# Changing a minibinder against a WG repeat-containing protein

The surface this binder covers, on a WG repeat-containing protein from Flavobacteriales, has three parts. There is the exposed edge of a strand near the target's C-terminus, an adjoining patch of mixed polar and nonpolar side chains, and a hydrophobic helix at the N-terminus.

Target sequence: MKQLTILLFLLNFAFNNLYCQEVFAHQQQRHKFNKYLITNNLINKVSKKKFEKGYEYEGKYLGQFITKNDKKFYIINSSYVNLQSLHSDNQIFVYNAKKEFVGYYNVATDYQLPIKLVKNILFFKLDNCINKVKLKNGLPKLICTGCNNEVDCIELQ

Starting binder, 66 residues: MRIFRIEAYEDEDGIYHVYAYVRDDKGKESIYLYIYDPVDRTVSLYIYYEENGIKVRRFNRYYLPQ

Modelled complex:
Amino acid sequence: MKQLTILLFLLNFAFNNLYCQEVFAHQQQRHKFNKYLITNNLINKVSKKKFEKGYEYEGKYLGQFITKNDKKFYIINSSYVNLQSLHSDNQIFVYNAKKEFVGYYNVATDYQLPIKLVKNILFFKLDNCINKVKLKNGLPKLICTGCNNEVDCIELQ
Amino acid sequence: MRIFRIEAYEDEDGIYHVYAYVRDDKGKESIYLYIYDPVDRTVSLYIYYEENGIKVRRFNRYYLPQ
């Protein structure tokens, strides 16, 4: 009974995810901390804040980029860590010129976060190579990075 | 699209793993791995397939209502 219920739930989740609320734990606190990093221009500085219930949030403001259509965006690396289990929720956050939340990319592990933003290019350091993602034409719907004919792809949410 | 094999188990940490093996109308196979963490209330989805000789892994994470 329990295993069948969980299986049916997961299958239904795949077909009905458009109706799921994308509310993640401490969402407003993460946004508030990210906006603090941007407003205070704490570029490339790793900053940490403890959230309640045994969580720690780490943010790194990578900088801003401007698309060919003169739209400005801010990019934040983040890791949201359960201090007991050491599981992390890793996201690349994007904010517009008014510092309003635009969207995010979920990465599976923290080492898959970009290492820097330089001249409208996000750099990803992988085990065997460096990947570059160009942002001049806007935020990509899909970021794919990889080495040796294998790629990991993440979707803008 | 058809699911032709499902494997599911709970690991020793209480996290549920579901593999769904999928074949599309052209016979191309892919693997959907759902990882449900009931404590964190997250579902992590990995989709494995091959395209033009490149092995692709797509990753998404979904958050269940609190």
């Amino acid at each position: 009974m329990k295993q069948l219920t969980i299986l049916l739930f997961l299958l239904n989740f795949a077909f009905n995810n458009l109706y799921c609320q994308e509310v993640f734990a401490h969402q407003q606190q993460r946004h508030k901390f990210n906006k603090y990093l941007i407003t205070n221009n704490l570029i490339n500085k790793v900053s940490k804040k403890k959230f309640e219930k045994g969580y720690e949030y780490e943010g790194k403001y990578l900088g801003q980029f401007i698309t060919k259509n003169d739209k400005k965006f801010y990019i934040i690396n983040s890791s949201y860590v359960n201090l007991q289990s050491l599981h992390s929720d890793n996201q690349i956050f994007v904010y517009n010129a008014k510092k309003e939340f635009v969207g995010y990319y979920n990465v599976a592990t923290d080492y898959q976060l970009p290492i820097k933003l330089v001249k409208n290019i996000l750099f990803f350091k992988l085990d065997n190579c460096i990947n570059k993602v160009k942002l001049k034409n806007g935020l990509p719907k899909l970021i794919c990075t990889g080495c040796n004919n294998e790629v990991d792809c993440i979707e803008l949410q | 699209m058809r699911i032709f094999r499902i494997e599911a188990y709970e690991d020793e940490d209480g996290i549920y793993h579901v593999y769904a093996y999928v074949r599309d109308d052209k016979g191309k196979e892919s693997i959907y791995l759902y990882i449900y963490d009931p404590v964190d209330r997250t579902v992590s989805l990995y989709i494995y397939y091959e395209e033009n000789g490149i092995k692709v892994r797509r990753f998404n994470r979904y958050y269940l209502p609190q």

In the starting model, the binder's fifth strand runs along the target edge, with binder K55, R57 and F59 making backbone hydrogen bonds to target N149, V151 and C153. Further along, binder R61 and Y63 reach the patch around target D89 and N106. Side chains from the earlier strands cover the target helix between I6 and A14.

All structures and binding effects here come from computation, and none has been measured. Each mutant is compared with the reference, meaning the best design up to that point, which is initially the starting binder.

## Y63S

It seems from the prediction that Y63S, when placed in the reference, is unfavorable to binding. Binder Y63, at the end of the fifth strand, lies against target F24 and D89 and hydrogen-bonds to target D89, Q91 and N106. Serine gives all of that up for a hydrogen bond to the backbone of target V23.

Small gains along the target helix, at L11 and F13, do not compensate. Serine is probably too short to fill this site, although this mutant alone cannot separate the loss of bulk from the loss of hydrogen bonds. The reference keeps Y63.

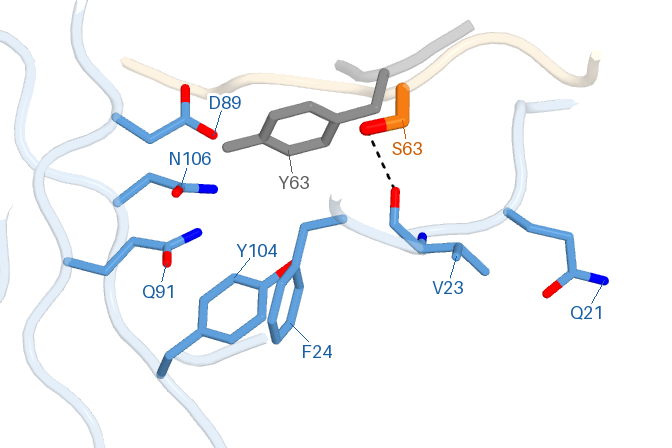
Y63S among target V23, F24, D89, Q91 and N106, with the old side chain in gray, the new one in orange and target residues in blue. These views use one predicted model apiece and draw its polar contacts as dashes; only those that persist from model to model count as bonds in the text.

## G53N

What G53N does to predicted binding is essentially nothing. Binder G53 sits in the loop leading into the fifth strand and only grazes target N149, as does the asparagine. Asparagine is comfortable in many of the turn conformations that glycine adopts, which may be why it fits. The change is not kept.

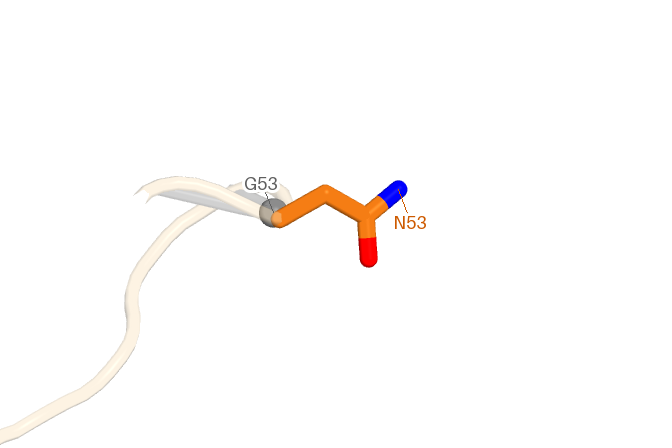
G53N, with no target residue close enough to be drawn.

## R58Y

R58Y is a predicted gain for binding. Binder R58, in the middle of the fifth strand, rests on target L142 and forms a salt bridge with target E155. Tyrosine keeps the L142 contact, lies along E155 and hydrogen-bonds to it. Nearby, binder N60 picks up hydrogen bonds to target N106 and Q157.

An exposed salt bridge is often worth little, because water solvates both partners well. The ring probably offers a firmer nonpolar surface while still giving the glutamate a polar partner, and the new N60 bonds may contribute too. This mutant becomes the reference.

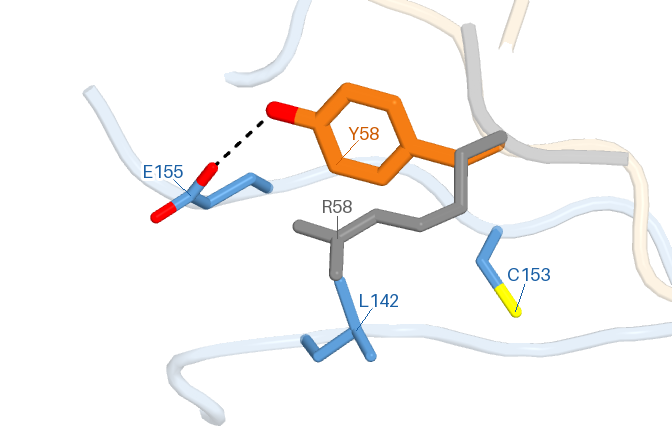
R58Y beside target L142, C153 and E155.

## Y32W

In the model, Y32W seems inconsequential for binding. Binder position 32 is on the third strand, and neither tyrosine nor tryptophan makes a persistent contact with the target. The larger ring has no target surface to bury, and the reference stays as it is.

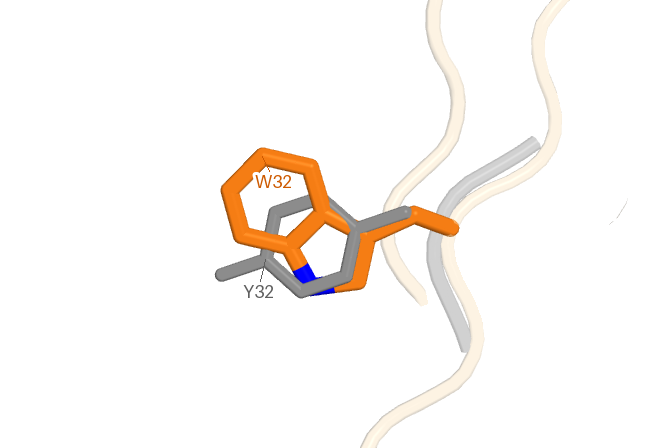
Y32W, with no target residue within drawing range.

## M1E

Relative to the reference, M1E does essentially nothing to computed binding. The binder's first residue has no lasting contact with the target as either methionine or glutamate, so the added charge presumably just meets solvent. It is not carried forward.

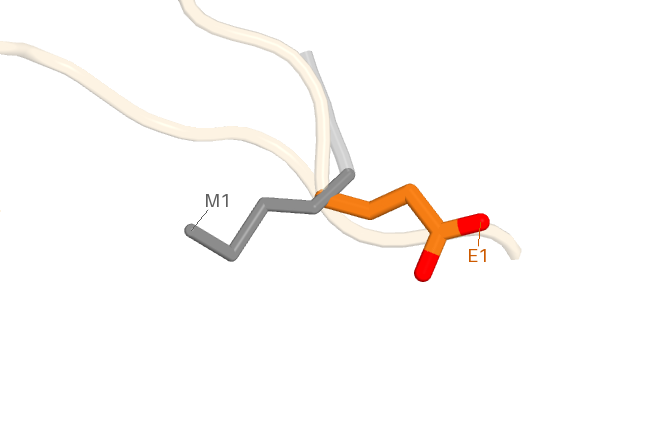
M1E, with no target residue near enough to show.

## E10D

E10D is predicted to be binding-neutral. Binder E10, on the first strand, brushes target K2, whereas the shorter aspartate hydrogen-bonds to target Q3. Binder Y34 also gains a contact with target L10, while binder L64 loses its contact with target F13.

These shifts may cancel, and a hydrogen bond at the exposed tip of a helix is unlikely to be worth much. The reference retains E10.

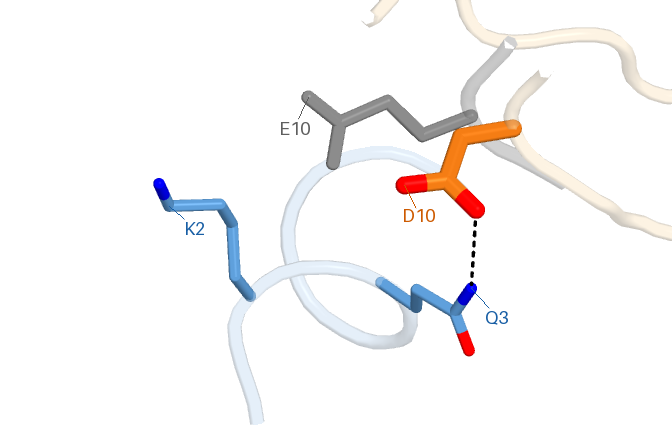
E10D next to target K2 and Q3.

## D40E

It seems that D40E, placed in the reference, is favorable to predicted binding. Binder D40 lies in the loop between the third and fourth strands and hydrogen-bonds to target Y55. Glutamate keeps that bond, adds one to target N82, and settles against target Y55 and H87.

The charge is the same, so the likely explanation is reach. An extra methylene lets the carboxylate find another donor and lays more of the side chain against the aromatic rings. The change is kept, and the reference now carries R58Y/D40E.

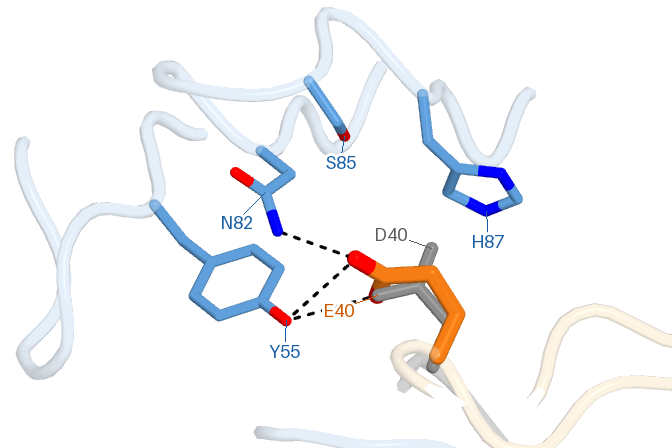
D40E with target Y55, N82, S85 and H87.

## K55L

What K55L does to modelled binding is reduce it. Binder position 55 pairs through its backbone with target N149 and V151, and its side chain lies against target E150. Leucine preserves all of this. Elsewhere, binder I54 and N60 gain contacts with target E150 and Q157 respectively, and binder E40 slips off target H87.

The contacts do not readily explain the loss. One possibility is that a positive charge suits this acidic stretch of the target, even though K55 forms no salt bridge. Lysine stays.

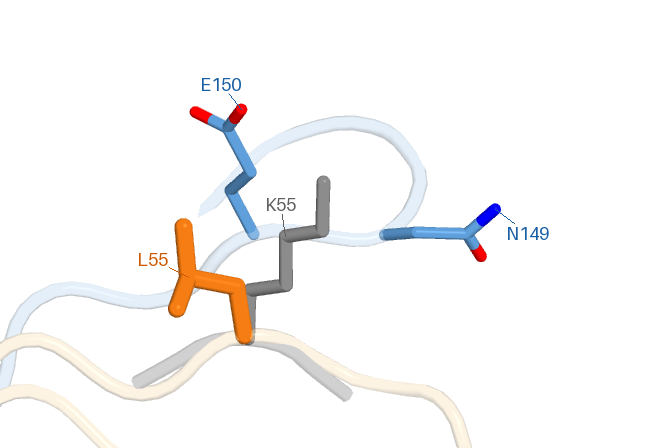
K55L alongside target N149 and E150.

## F59S

F59S is a large predicted loss for binding. The ring of binder F59 covers target N106, V107 and A108, while its backbone hydrogen-bonds to target C153. Serine retains only the backbone pairing. Other contacts go with it: binder Y46 leaves target A108, V56 leaves target C153 and E40 leaves target H87, although binder R61 gains a backbone hydrogen bond to target Q157.

I read the ring as an anchor that fills the space beside the paired strands and helps seat its neighbors. Backbone pairing apparently cannot make up for its absence, and F59 is retained.

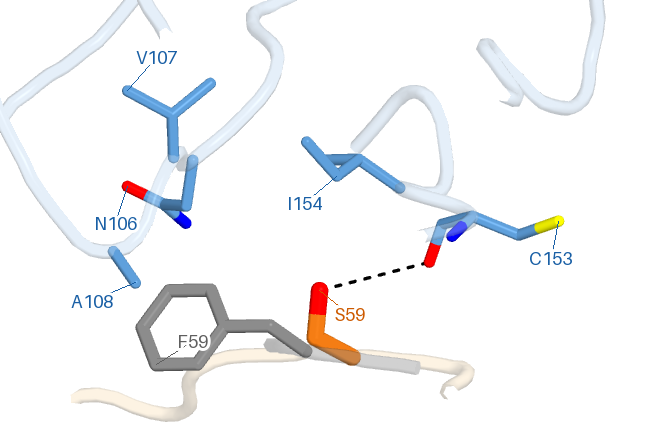
F59S facing target N106, V107, A108, C153 and I154.

## Y62F

By the prediction, Y62F seems to be of no consequence for binding. Binder Y62, late in the fifth strand, leans on F13 of the target helix, and phenylalanine does the same. The hydroxyl has no hydrogen bond to the target to lose, so the ring appears sufficient. The reference is unchanged.

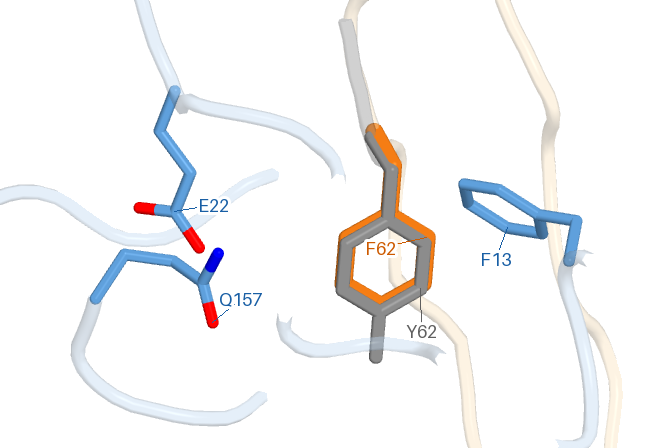
Y62F near target F13, E22 and Q157.

## Y32W again

Tried in the reference that now includes D40E, Y32W does essentially nothing to predicted binding. Binder position 32 still has no stable contact with the target. Binder V18 loses touch with target L10, at no evident cost, and the change is again left behind.

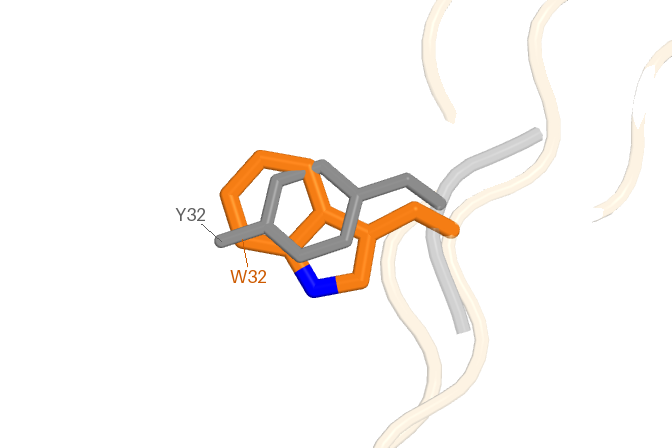
Y32W, with no target residue close enough to appear.

## G53L

G53L is a large loss for computed binding. Glycine makes only a glancing contact with target N149, yet with leucine the binder can no longer be placed on the target with confidence, so there are no new contacts to interpret.

Asparagine is tolerated here, so merely having a side chain is not the problem. My guess is that the loop needs a turn conformation that glycine and asparagine adopt more easily than leucine, and that disturbing it unsettles the start of the pairing strand. G53 stays.

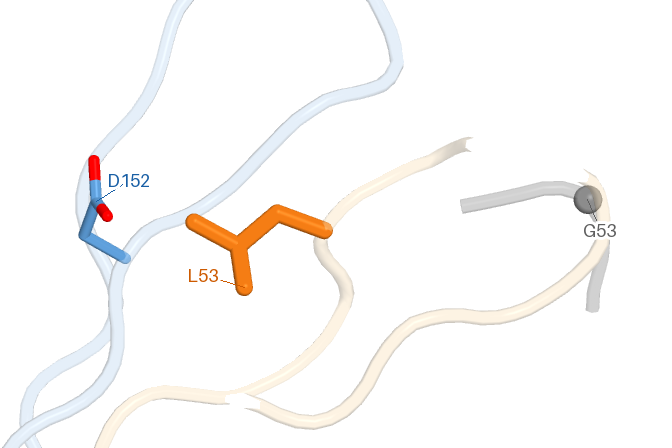
G53L laid onto the earlier design's pose, with target D152 drawn.

## F59Y

Placed in the reference, F59Y seems inconsequential for modelled binding. Tyrosine covers target N106, V107 and A108 as phenylalanine does, and keeps the backbone pairing with target C153. Binder E40 loses its contact with target H87, without an apparent penalty.

Set beside F59S, this suggests that the site needs the bulk of the ring and can accommodate a hydroxyl without profiting from it. The reference keeps phenylalanine.

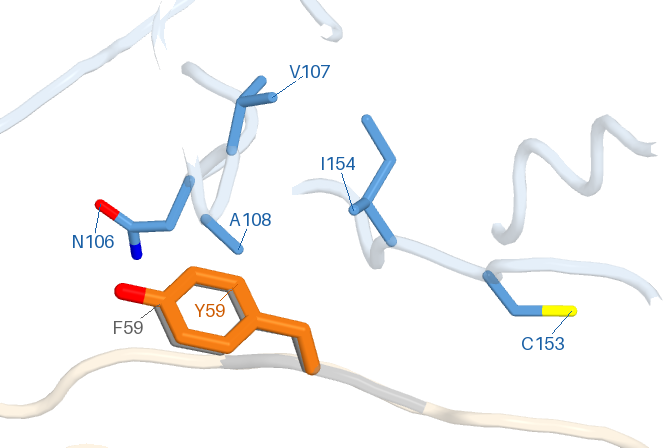
F59Y against target N106, V107, A108, C153 and I154.

## Y63M

What Y63M does to predicted binding is next to nothing. Methionine gives up the tyrosine's hydrogen bonds to target D89, Q91 and N106, along with its packing against D89. It stays on target F24 and spreads over target V23 and A25, while binder Y62 gains a contact with target L18.

This helps to interpret Y63S. Both changes remove the same hydrogen bonds, but only serine loses F24, so nonpolar coverage there is probably what counts. The change is not adopted.

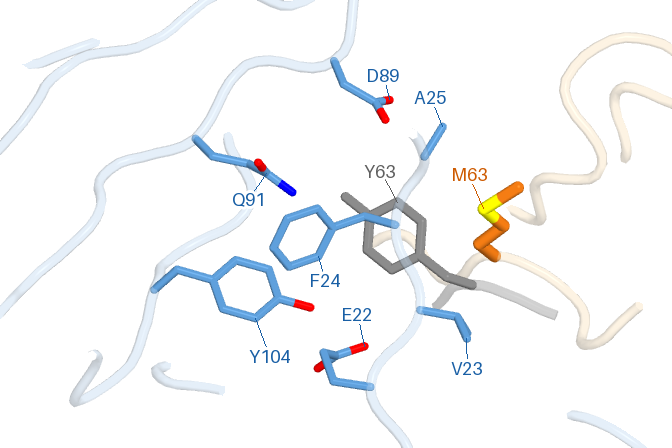
Y63M among target V23, F24, A25, D89 and Q91.

## M1E again

In the reference carrying R58Y/D40E, M1E is binding-neutral by prediction. As before, neither side chain at the binder's N-terminus engages the target in any sustained way, and methionine stays.

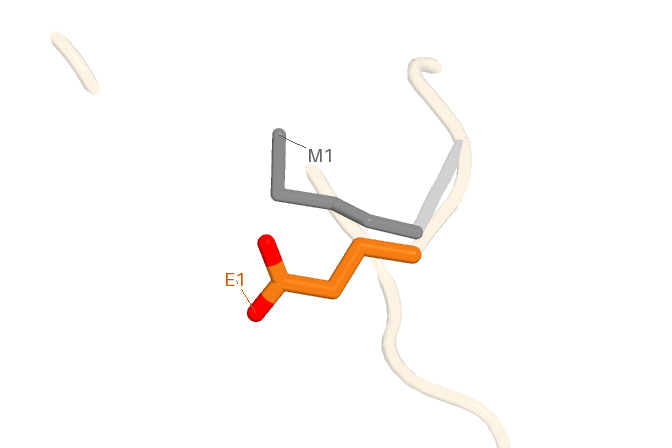
M1E, with no target residue close enough to be included.

## I54E

It seems that I54E is strongly unfavorable to predicted binding. Binder I54 opens the fifth strand and nestles against target N149 and V151. With glutamate there, the complex has no reliable modelled arrangement, so any explanation has to come from the old contacts.

Isoleucine favors strand conformations and gives V151 a nonpolar partner. Glutamate is poorer on both counts, and it would bring a negative charge close to target E150. Any of these could loosen this end of the strand pair. I54 is retained.

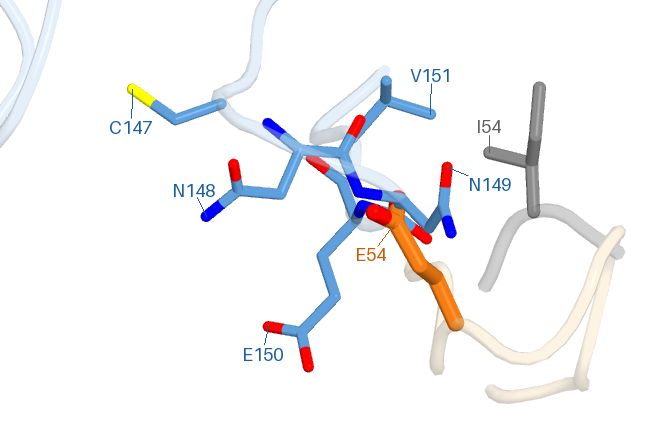
I54E laid onto the earlier design's pose, beside target C147, N148, N149, E150 and V151.

## Y63F

Y63F leaves computed binding essentially unchanged. Phenylalanine holds the ring against target F24 and D89 but cannot make the hydrogen bonds to target D89, Q91 and N106.

This is the cleanest test of the hydroxyl, and it agrees with Y63M. Those bonds look impressive in the model, but they may do little more than repay the cost of taking polar groups out of water. The reference keeps tyrosine.

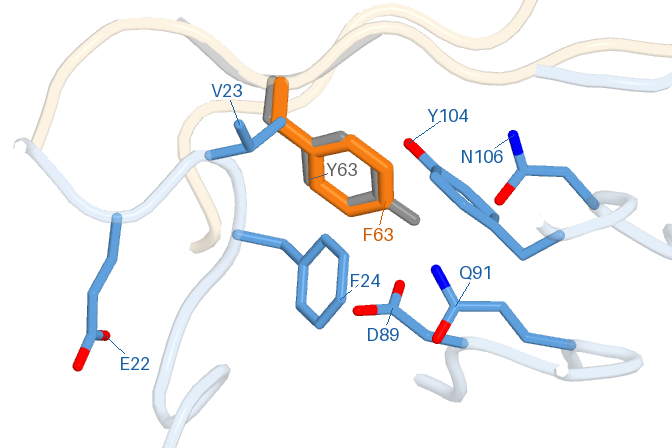
Y63F with target F24, D89, Q91, Y104 and N106.

## The final design and what this target wants

The best design overall is the starting binder with R58Y/D40E. It is predicted to bind far better than the start, and its interface is modelled with confidence.

Final sequence: MRIFRIEAYEDEDGIYHVYAYVRDDKGKESIYLYIYDPVERTVSLYIYYEENGIKVRYFNRYYLPQ

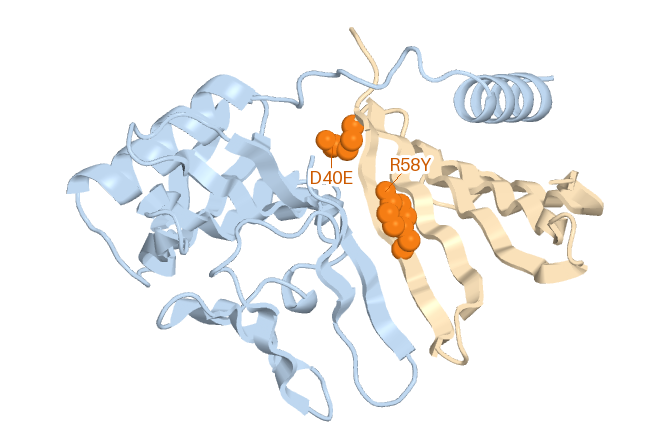
The whole final complex, with the target in pale blue, the binder in pale orange and the side chains that differ from the start as orange spheres.

The predictions favor a binder built around a strand that pairs with target N149, V151 and C153, supported by well-fitted side chains. Binder position 59 wants an aromatic ring over target N106, V107 and A108, either phenylalanine or tyrosine. Position 63 wants a large, mostly nonpolar side chain against target F24, and tyrosine, phenylalanine and methionine serve about equally. Isoleucine suits position 54, against target V151, and lysine is preferred to leucine at 55, beside target E150.

The predicted gains come from side chains that combine packing with hydrogen bonding: tyrosine at binder 58, against target L142 and E155, and glutamate at binder 40, reaching target Y55, N82 and H87. The binder's nonpolar cover over the target helix and its salt bridges from R57 to target D152 and from R61 to target D89 persist in the final model, but their worth is largely untested. The changes tried at binder positions 1, 10, 32 and 62 make little difference.

Beyond keeping those features, the predictions favor avoiding serine at 59 or 63, glutamate at 54 and leucine at 55 or 53. Position 53 hardly meets the target, yet it appears to need a turn-friendly residue such as glycine or asparagine.